# Mutations in a minibinder against a DUF427 domain-containing protein

The target is a DUF427 domain-containing protein from Paracoccaceae.

Target sequence: MTDASDHTGLDLTIRPAEGKWVAYTGGAIYAETSAAIELVAGDLPPVIFFPRADVAMAFFDRSSKATHAPGMGEATHFSIDAKSKVLDSAALSYEAPEAGAEAIRDYVTFNTDVVTVEKH

Starting binder sequence: MSKEELEEILKEAIDIVFEILKAKYFEDFDDRQFEKMKEFLRENIDDPEEFLNQLKFLKNRVSASGGENAEEAIEALDFLERLYKSIRAQQ

The predicted pose of the binder on its target:
């Protein structure tokens, strides 16, 4: 049992995600990995994180938008320069995560409203 | 050779490799995206992790596309990787 949420919130579990995962939109793949991790918080759907090395960072432009996720830290937002349009705030990275979330440092997760993330 | 001269050699190599990639085309990306990838590499010469990660990503996409010219494209990317590592070892 982890104590990640011992005083203030949801239990957070960070663990390897089984299988091969892809992130794609508009007919193009922007991440593909067999080394994804997942963040599980309570009953919420798992959040899939991709190693930065397996992400097409060339298409990602850092934005000035910064948000905070309790238990994880400040998220750096990226837009994705896709074939037909720029997808604002389509990806996040935690470049200085809180102590309980160190495992997600420099992983990238996607906004699933605009990017499809699938296990293959 | 100075750091500036070596970087210019590397930028020229990047440009040549990307002309090969565009000529051998795979359908994952359009011309605008190829130009963005090229500029990313040119801008990240001083960041080996980002530079090499992008080369790895490109090679994986070329291999997955499976086009008849994939071997030539991979060879070009491999050449760029070897040149990059050689230049960085001198600096």
């Amino acid at each position: 049992m982890t104590d990640a949420s011992d005083h203030t919130g949801l239990d957070l579990t960070i663990r390897p995600a089984e299988g091969k995962w892809v992130a794609y939109t508009g007919g193009a793949i922007y991440a593909e990995t067999s080394a994804a991790i997942e963040l599980v918080a309570g009953d919420l759907p798992p959040v899939i994180f991709f190693p930065r090395a397996d992400v097409a960072m060339a298409f990602f432009d850092r934005s000035s938008k910064a948000t905070h996720a309790p238990g994880m830290g400040e998220a750096t937002h990226f837009s994705i320069d896709a074939k037909s349009k720029v997808l604002d705030s389509a990806a996040l990275s935690y470049e200085a995560p809180e102590a309980g979330a160190e495992a997600i440092r420099d992983y990238v997760t996607f906004n699933t409203d605009v990017v499809t993330v699938e296990k293959h | 050779m100075s750091k500036e001269e070596l970087e210019e050699i590397l930028k020229e190599a990047i440009d040549i490799v990307f002309e090969i990639l565009k000529a051998k085309y795979f359908e994952d990306f359009d011309d605008r995206q190829f130009e963005k990838m090229k500029e990313f590499l040119r801008e990240n010469i001083d960041d080996p992790e980002e530079f090499l990660n992008q080369l790895k990503f490109l090679k994986n996409r070329v291999s997955a596309s499976g086009g008849e010219n994939a071997e030539e494209a991979i060879e070009a990317l491999d050449f760029l990787e070897r040149l990059y590592k050689s230049i960085r070892a001198q600096q």

All structures and binding effects described here are computed rather than measured, and experiments would be needed to confirm them.

1. Mutating phenylalanine 40 to tyrosine, in the binder's second helix, is predicted to strengthen binding, and this variant replaces the starting design as the baseline. Either ring rests against target Met57 and Ala58. Nearby, binder Gln54 gains hydrogen bonds to the backbone of target Val55 and Met57 and a contact with Ala56. The added hydroxyl has no evident partner, so it may help indirectly by adjusting how the binder sits.

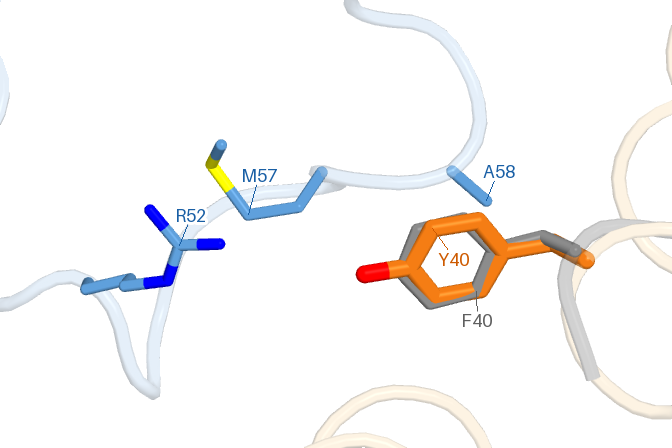
Phenylalanine 40 to tyrosine, with the old side chain in gray, the new one in orange, and target Arg52, Met57 and Ala58 in blue. In every panel, a dashed line is a polar contact in that particular model; some don't hold up in repeat predictions, and the text doesn't count them.

2. Glutamine 54 to asparagine, in the third helix, sends computed binding sharply down, and the baseline is kept. The glutamine hydrogen-bonds to the backbone of target Val55, Met57 and Ala58. Asparagine offers the same amide on a shorter side chain, which may disturb that network in this setting, but the variant cannot be placed reliably enough to tell.

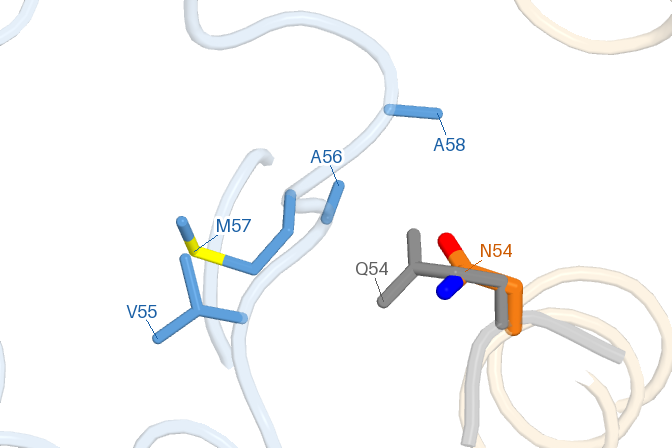
Glutamine 54 to asparagine, beside target Val55, Ala56, Met57 and Ala58.

3. Phenylalanine 29 to lysine, in the loop before the second helix, is combined with asparagine 53 to valine and arginine 61 to isoleucine in the third. The calculation strongly disfavors the set, and it is dropped. In the baseline, binder Phe29 touches target Ala28 and Phe59, binder Asn53 meets target Ala53, and binder Arg61 lies against target Ile29 while pairing with Glu32. Losing an aromatic contact and a salt bridge could both matter, but there is no dependable model of the complex and the mutations are not separated.

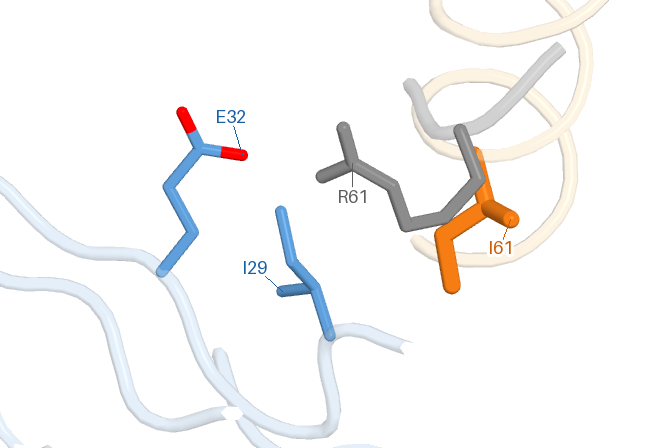
Arginine 61 to isoleucine, overlaid on the baseline's pose, with target Ile29 and Glu32.

4. Glutamate 50 to alanine, in the third helix, is predicted to weaken binding and is not adopted. The glutamate forms a salt bridge with target Arg52, whereas the alanine makes no lasting contact here. The likely cost is a charge pair given up with nothing in return.

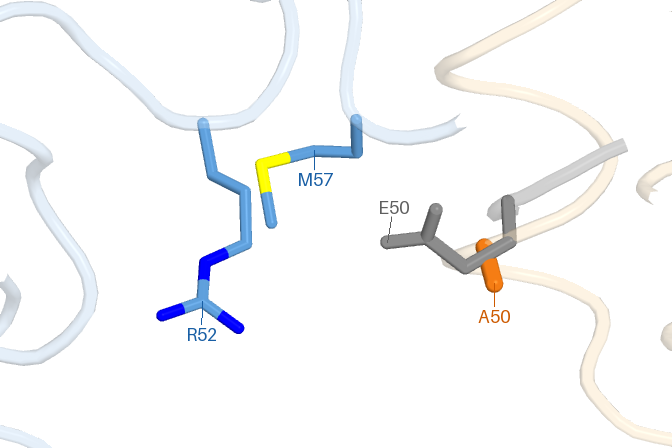
Glutamate 50 to alanine, near target Arg52 and Met57.

5. With methionine 37 to isoleucine in the second helix and glutamine 54 to asparagine, computed binding goes down, so the baseline stands. Binder Ile37 covers target Ala58 and Phe59 as methionine does, and binder Asn54 bonds to the backbone of target Met57 and Ala58 but misses Val55. Binder Arg32 loses its hydrogen bond to target Ala82, and binder Gln33 parts from target Tyr30 and Phe59. The penalty is smaller than in variant 2, suggesting that Ile37 makes Asn54 easier to accommodate.

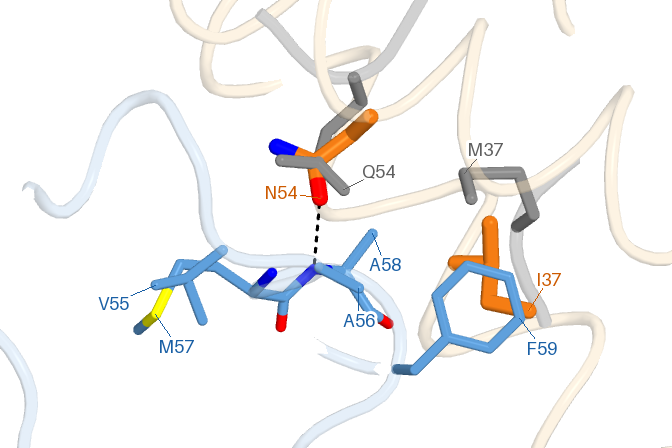
Glutamine 54 to asparagine and methionine 37 to isoleucine, with target Val55 through Phe59.

6. Alanine 64 to isoleucine, in the third helix, is disfavored by the calculation and set aside. The alanine has no consistent target partner, and the isoleucine only grazes target Glu32. In this pose, the larger hydrophobic group appears to find no nonpolar surface to cover.

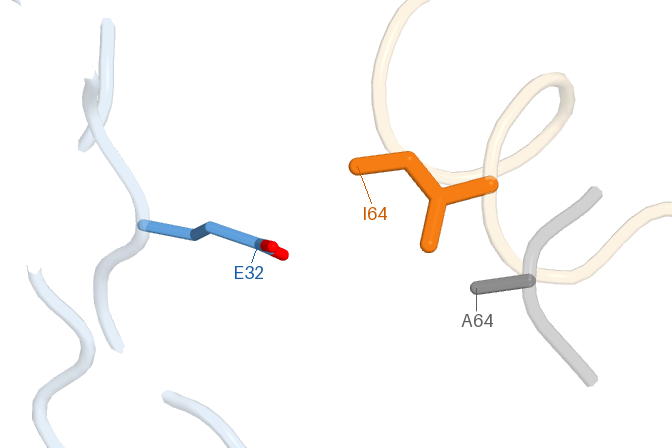
Alanine 64 to isoleucine, with target Glu32.

7. Phenylalanine 26 to lysine, in the loop after the first helix, is predicted to be advantageous and enters the baseline. Neither residue stays in touch with the target, so the contacts do not explain the gain. A charged side chain may simply suit this loop better than a hydrophobic ring.

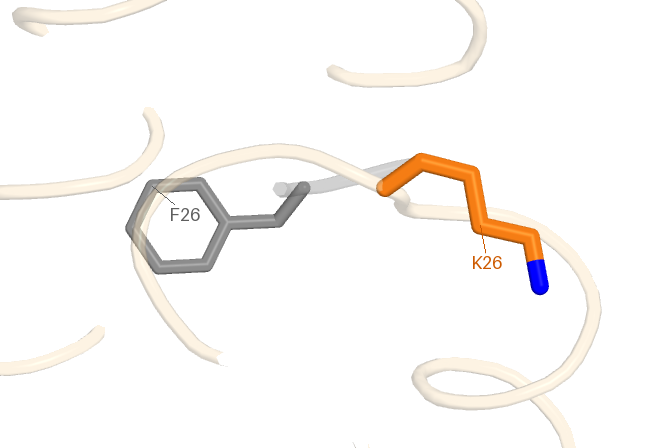
Phenylalanine 26 to lysine, with no target residue close enough to draw.

8. Isoleucine 16 to glutamate in the first helix, with phenylalanine 34 to leucine and methionine 37 to isoleucine in the second, is predicted to be severely damaging. The baseline is unchanged. Of these positions only 37 touches the target, at Ala58 and Phe59, and the variant yields no trustworthy bound arrangement. Since Ile37 preserves those contacts in variant 5, suspicion falls on the other mutations, which could disrupt the binder's own hydrophobic packing.

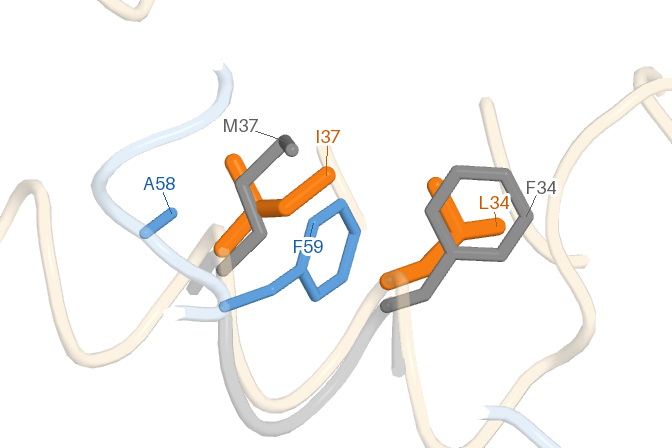
Methionine 37 to isoleucine and phenylalanine 34 to leucine, with target Ala58 and Phe59.

9. Glutamate 50 to alanine, glutamine 54 to asparagine and alanine 64 to isoleucine together raise computed binding, and all pass into the baseline. The binder shifts on the target. Its Ala50 gives up the salt bridge to target Arg52 but meets Ala53, its Asn54 reaches the backbone of target Val55, Met57 and Ala58, and its Ile64 settles against target Gly27 and Ala28. Binder Arg32 gains a salt bridge to target Asp61 and binder Lys36 a hydrogen bond to the backbone of target Phe59, while hydrogen bonds to target Tyr30, Ala82 and Lys83 disappear. Each mutation is disfavored alone, so the shifted pose plausibly gives them a fit they lack separately. Binder Lys26, absent from those earlier variants, may also contribute.

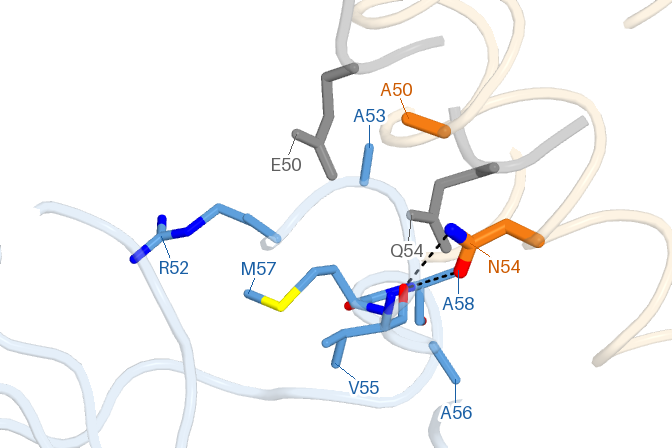
Glutamine 54 to asparagine and glutamate 50 to alanine, with target Arg52, Ala53 and Val55 through Ala58.

10. Glutamine 33 to isoleucine, in the second helix, is predicted to weaken binding greatly, and glutamine stays. The isoleucine remains against target Asp81 and adds contact with Phe59. However, binder Lys36 leaves target Phe59 and moves its hydrogen bond to the backbone of Phe60, and binder Asn54 no longer nestles against target Ala58. The branched side chain may crowd the lysine, although these changes hardly account for so large a loss.

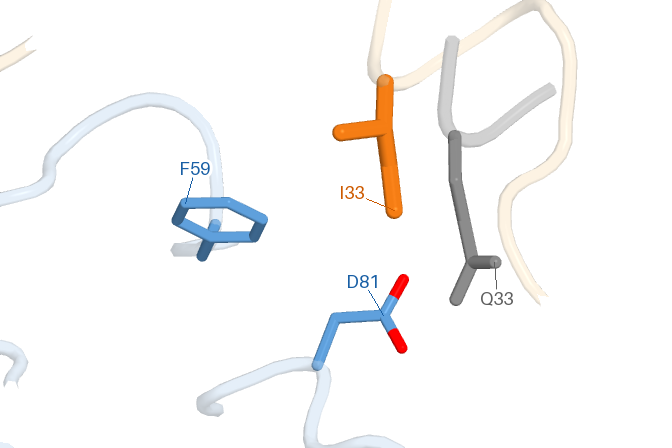
Glutamine 33 to isoleucine, beside target Phe59 and Asp81.

11. Methionine 37 to isoleucine, paired with glutamate 49 to arginine in the third helix, is favored by the calculation, and both are carried forward. Binder Glu49 sits against target Ala53, close to the like charge of Asp54; arginine keeps the contact and turns the repulsion into a salt bridge. Binder Ile37 retains target Ala58 and Phe59, while binder Gln33 loses touch with target Asp81. The charge reversal is the more obvious explanation, but it is not tested alone.

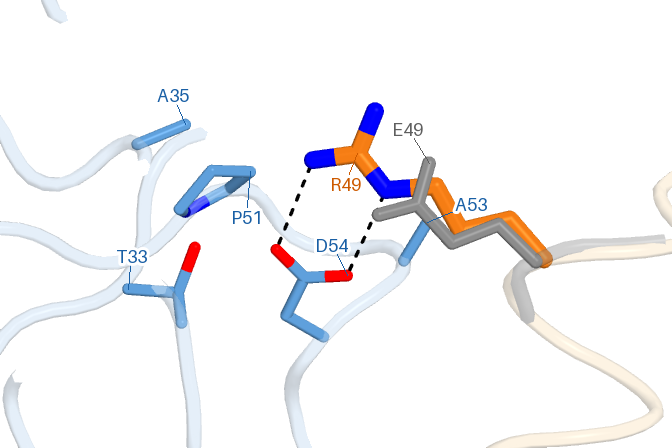
Glutamate 49 to arginine, with target Thr33, Ala35, Pro51, Ala53 and Asp54.

12. Phenylalanine 29 to tyrosine lowers computed binding, and the baseline keeps phenylalanine in this loop. The original ring leans on target Phe59, whereas tyrosine only brushes it, and binder Lys36 loses its hydrogen bond to that residue's backbone. The polar hydroxyl may be hard to fit against this hydrophobic patch.

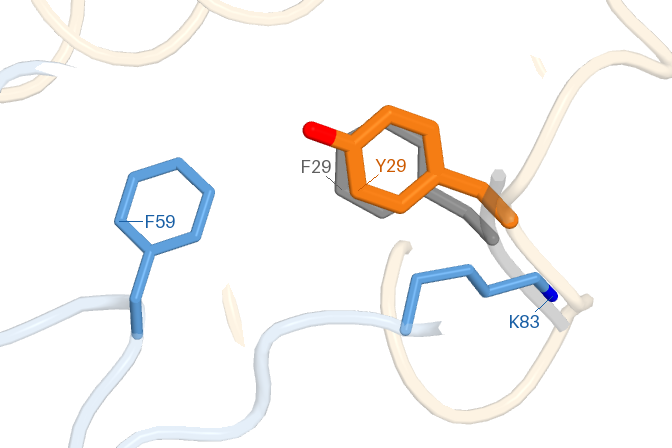
Phenylalanine 29 to tyrosine, near target Phe59 and Lys83.

13. Glutamate 12 to lysine in the first helix, with isoleucine 64 to valine and serine 65 to threonine in the third, leaves computed binding about the same. None is retained. Binder position 12 does not engage the target, and position 65 skims target Lys83 with either side chain. Binder Val64 still meets target Gly27, but both it and binder Arg61 lose target Ala28, while binder Gln33 regains target Asp81. A smaller branched residue seems adequate at 64 in this combination.

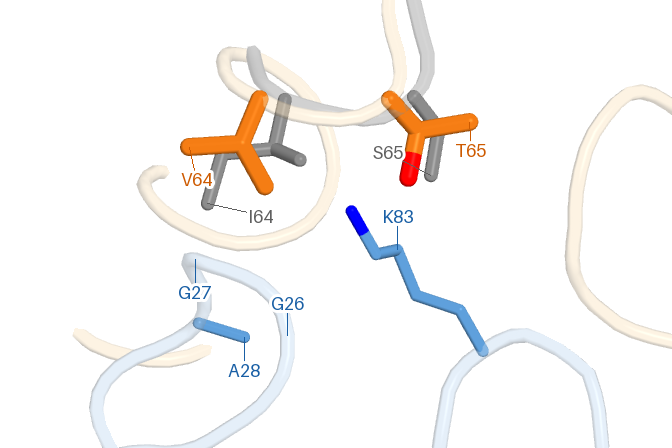
Isoleucine 64 to valine and serine 65 to threonine, with target Gly26, Gly27, Ala28 and Lys83.

14. Tyrosine 40 to phenylalanine, arginine 49 to lysine and isoleucine 64 to alanine are jointly predicted to be damaging, and the baseline holds. Binder Phe40 keeps target Met57 and Ala58, and binder Lys49 keeps the salt bridge to target Asp54. Binder Ala64 loses target Ala28 and makes only glancing contact with Gly27 and Lys83, while binder Asn60 loses its hydrogen bond to the backbone of target Ile29. Looser packing here is a plausible cause, though variant 1 suggests that removing the tyrosine also costs something.

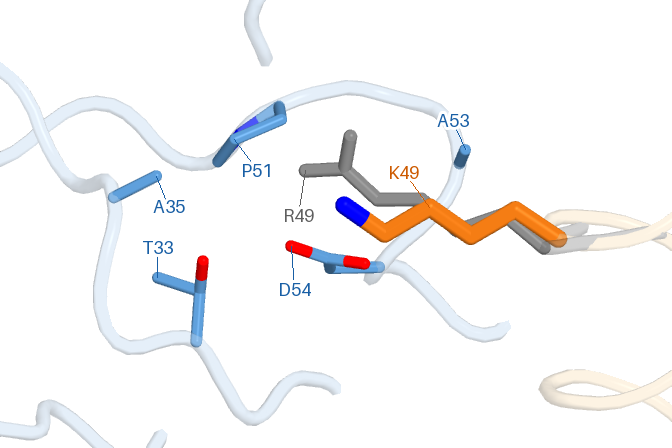
Arginine 49 to lysine, with target Thr33, Ala35, Pro51, Ala53 and Asp54.

15. Alanine 23 to isoleucine, in the first helix, is predicted to be tolerated without benefit and is not kept. Neither side chain has a persistent target contact, so the extra bulk apparently adds nothing to the interface.

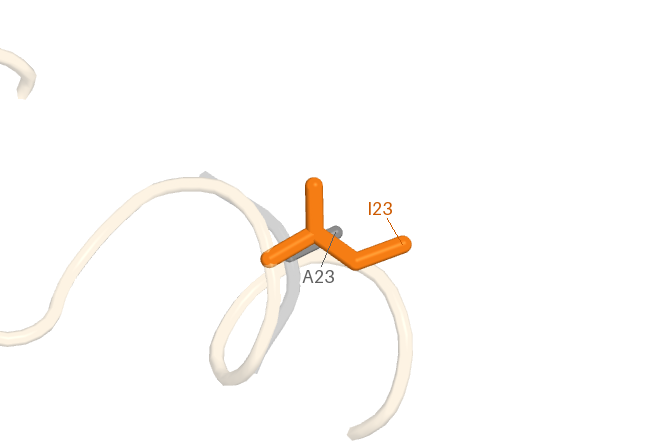
Alanine 23 to isoleucine, with no target residue near enough to show.

16. Isoleucine 45 to valine, in the loop before the third helix, and valine 62 to isoleucine, within that helix, leave computed binding essentially level. The baseline remains. Both are conservative exchanges of branched hydrophobic residues, and neither position engages the target before or after.

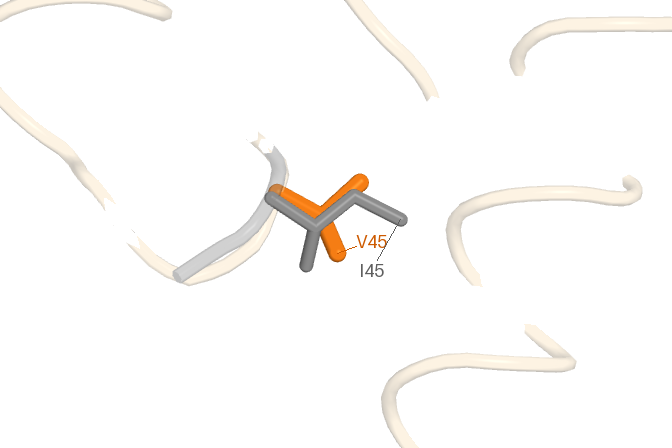
Isoleucine 45 to valine, with no target residue in drawing range.

17. Aspartate 30 to serine, in the loop before the second helix, is neutral in the calculation and is not taken up. Although next to binder Phe29, neither residue holds a contact with the target, which suggests that this negative charge matters little.

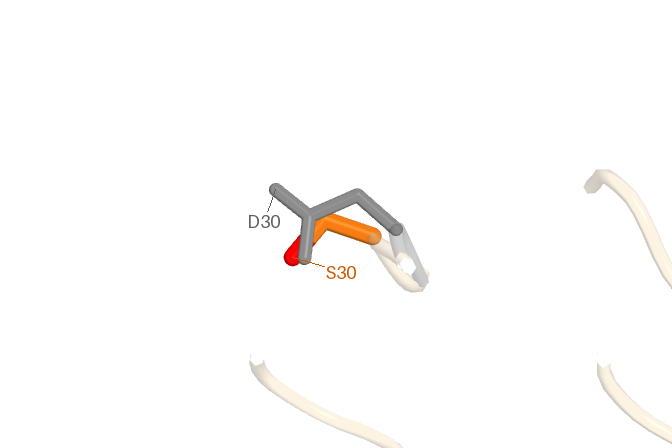
Aspartate 30 to serine, with no target residue close enough to appear.

Variant 11 is the best design overall, with computed binding far above that of the start and a confidently modelled interface. It carries phenylalanine 26 to lysine, methionine 37 to isoleucine, phenylalanine 40 to tyrosine, glutamate 49 to arginine, glutamate 50 to alanine, glutamine 54 to asparagine and alanine 64 to isoleucine.

Final binder sequence: MSKEELEEILKEAIDIVFEILKAKYKEDFDDRQFEKIKEYLRENIDDPRAFLNNLKFLKNRVSISGGENAEEAIEALDFLERLYKSIRAQQ

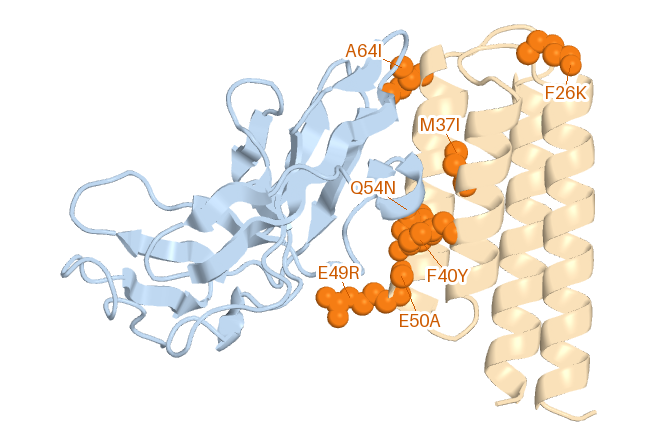
The final complex, with the target in pale blue, the binder in pale orange and the side chains that differ from the start as orange spheres.

The predictions favor a binder that covers the target's short Met57 to Phe59 helix with hydrophobic side chains, here Phe29, Ile37, Tyr40 and Leu58. Tyrosine is preferred to phenylalanine at binder position 40, and the reverse holds at 29. Binder Phe57 extends the covered area across target Ile29 to Ala31 and Asp54 to Ala56. An amide at binder position 54 bonds to the target backbone, with asparagine favored when accompanied by a small residue at 50 and a branched hydrophobic one at 64.

Around this center, the models favor positive charges facing the target's acidic residues: binder Arg32 and Lys36 at target Asp81, Lys36 also at target Asp61, binder Arg49 at target Asp54, and binder Lys56 at target Glu32. Binder Asn53, Asn60 and Arg61 add hydrogen bonds. Most of these roles rest on modelled contacts rather than isolated mutations.

The calculations argue against isoleucine at binder position 33 and, less directly, against an acidic residue at 49, replacing Phe29, Asn53 and Arg61 together, or disturbing Ile16 and Phe34. They also favor treating binder positions 50, 54 and 64 as a group, since mutations predicted to be damaging singly can be advantageous together when the pose shifts.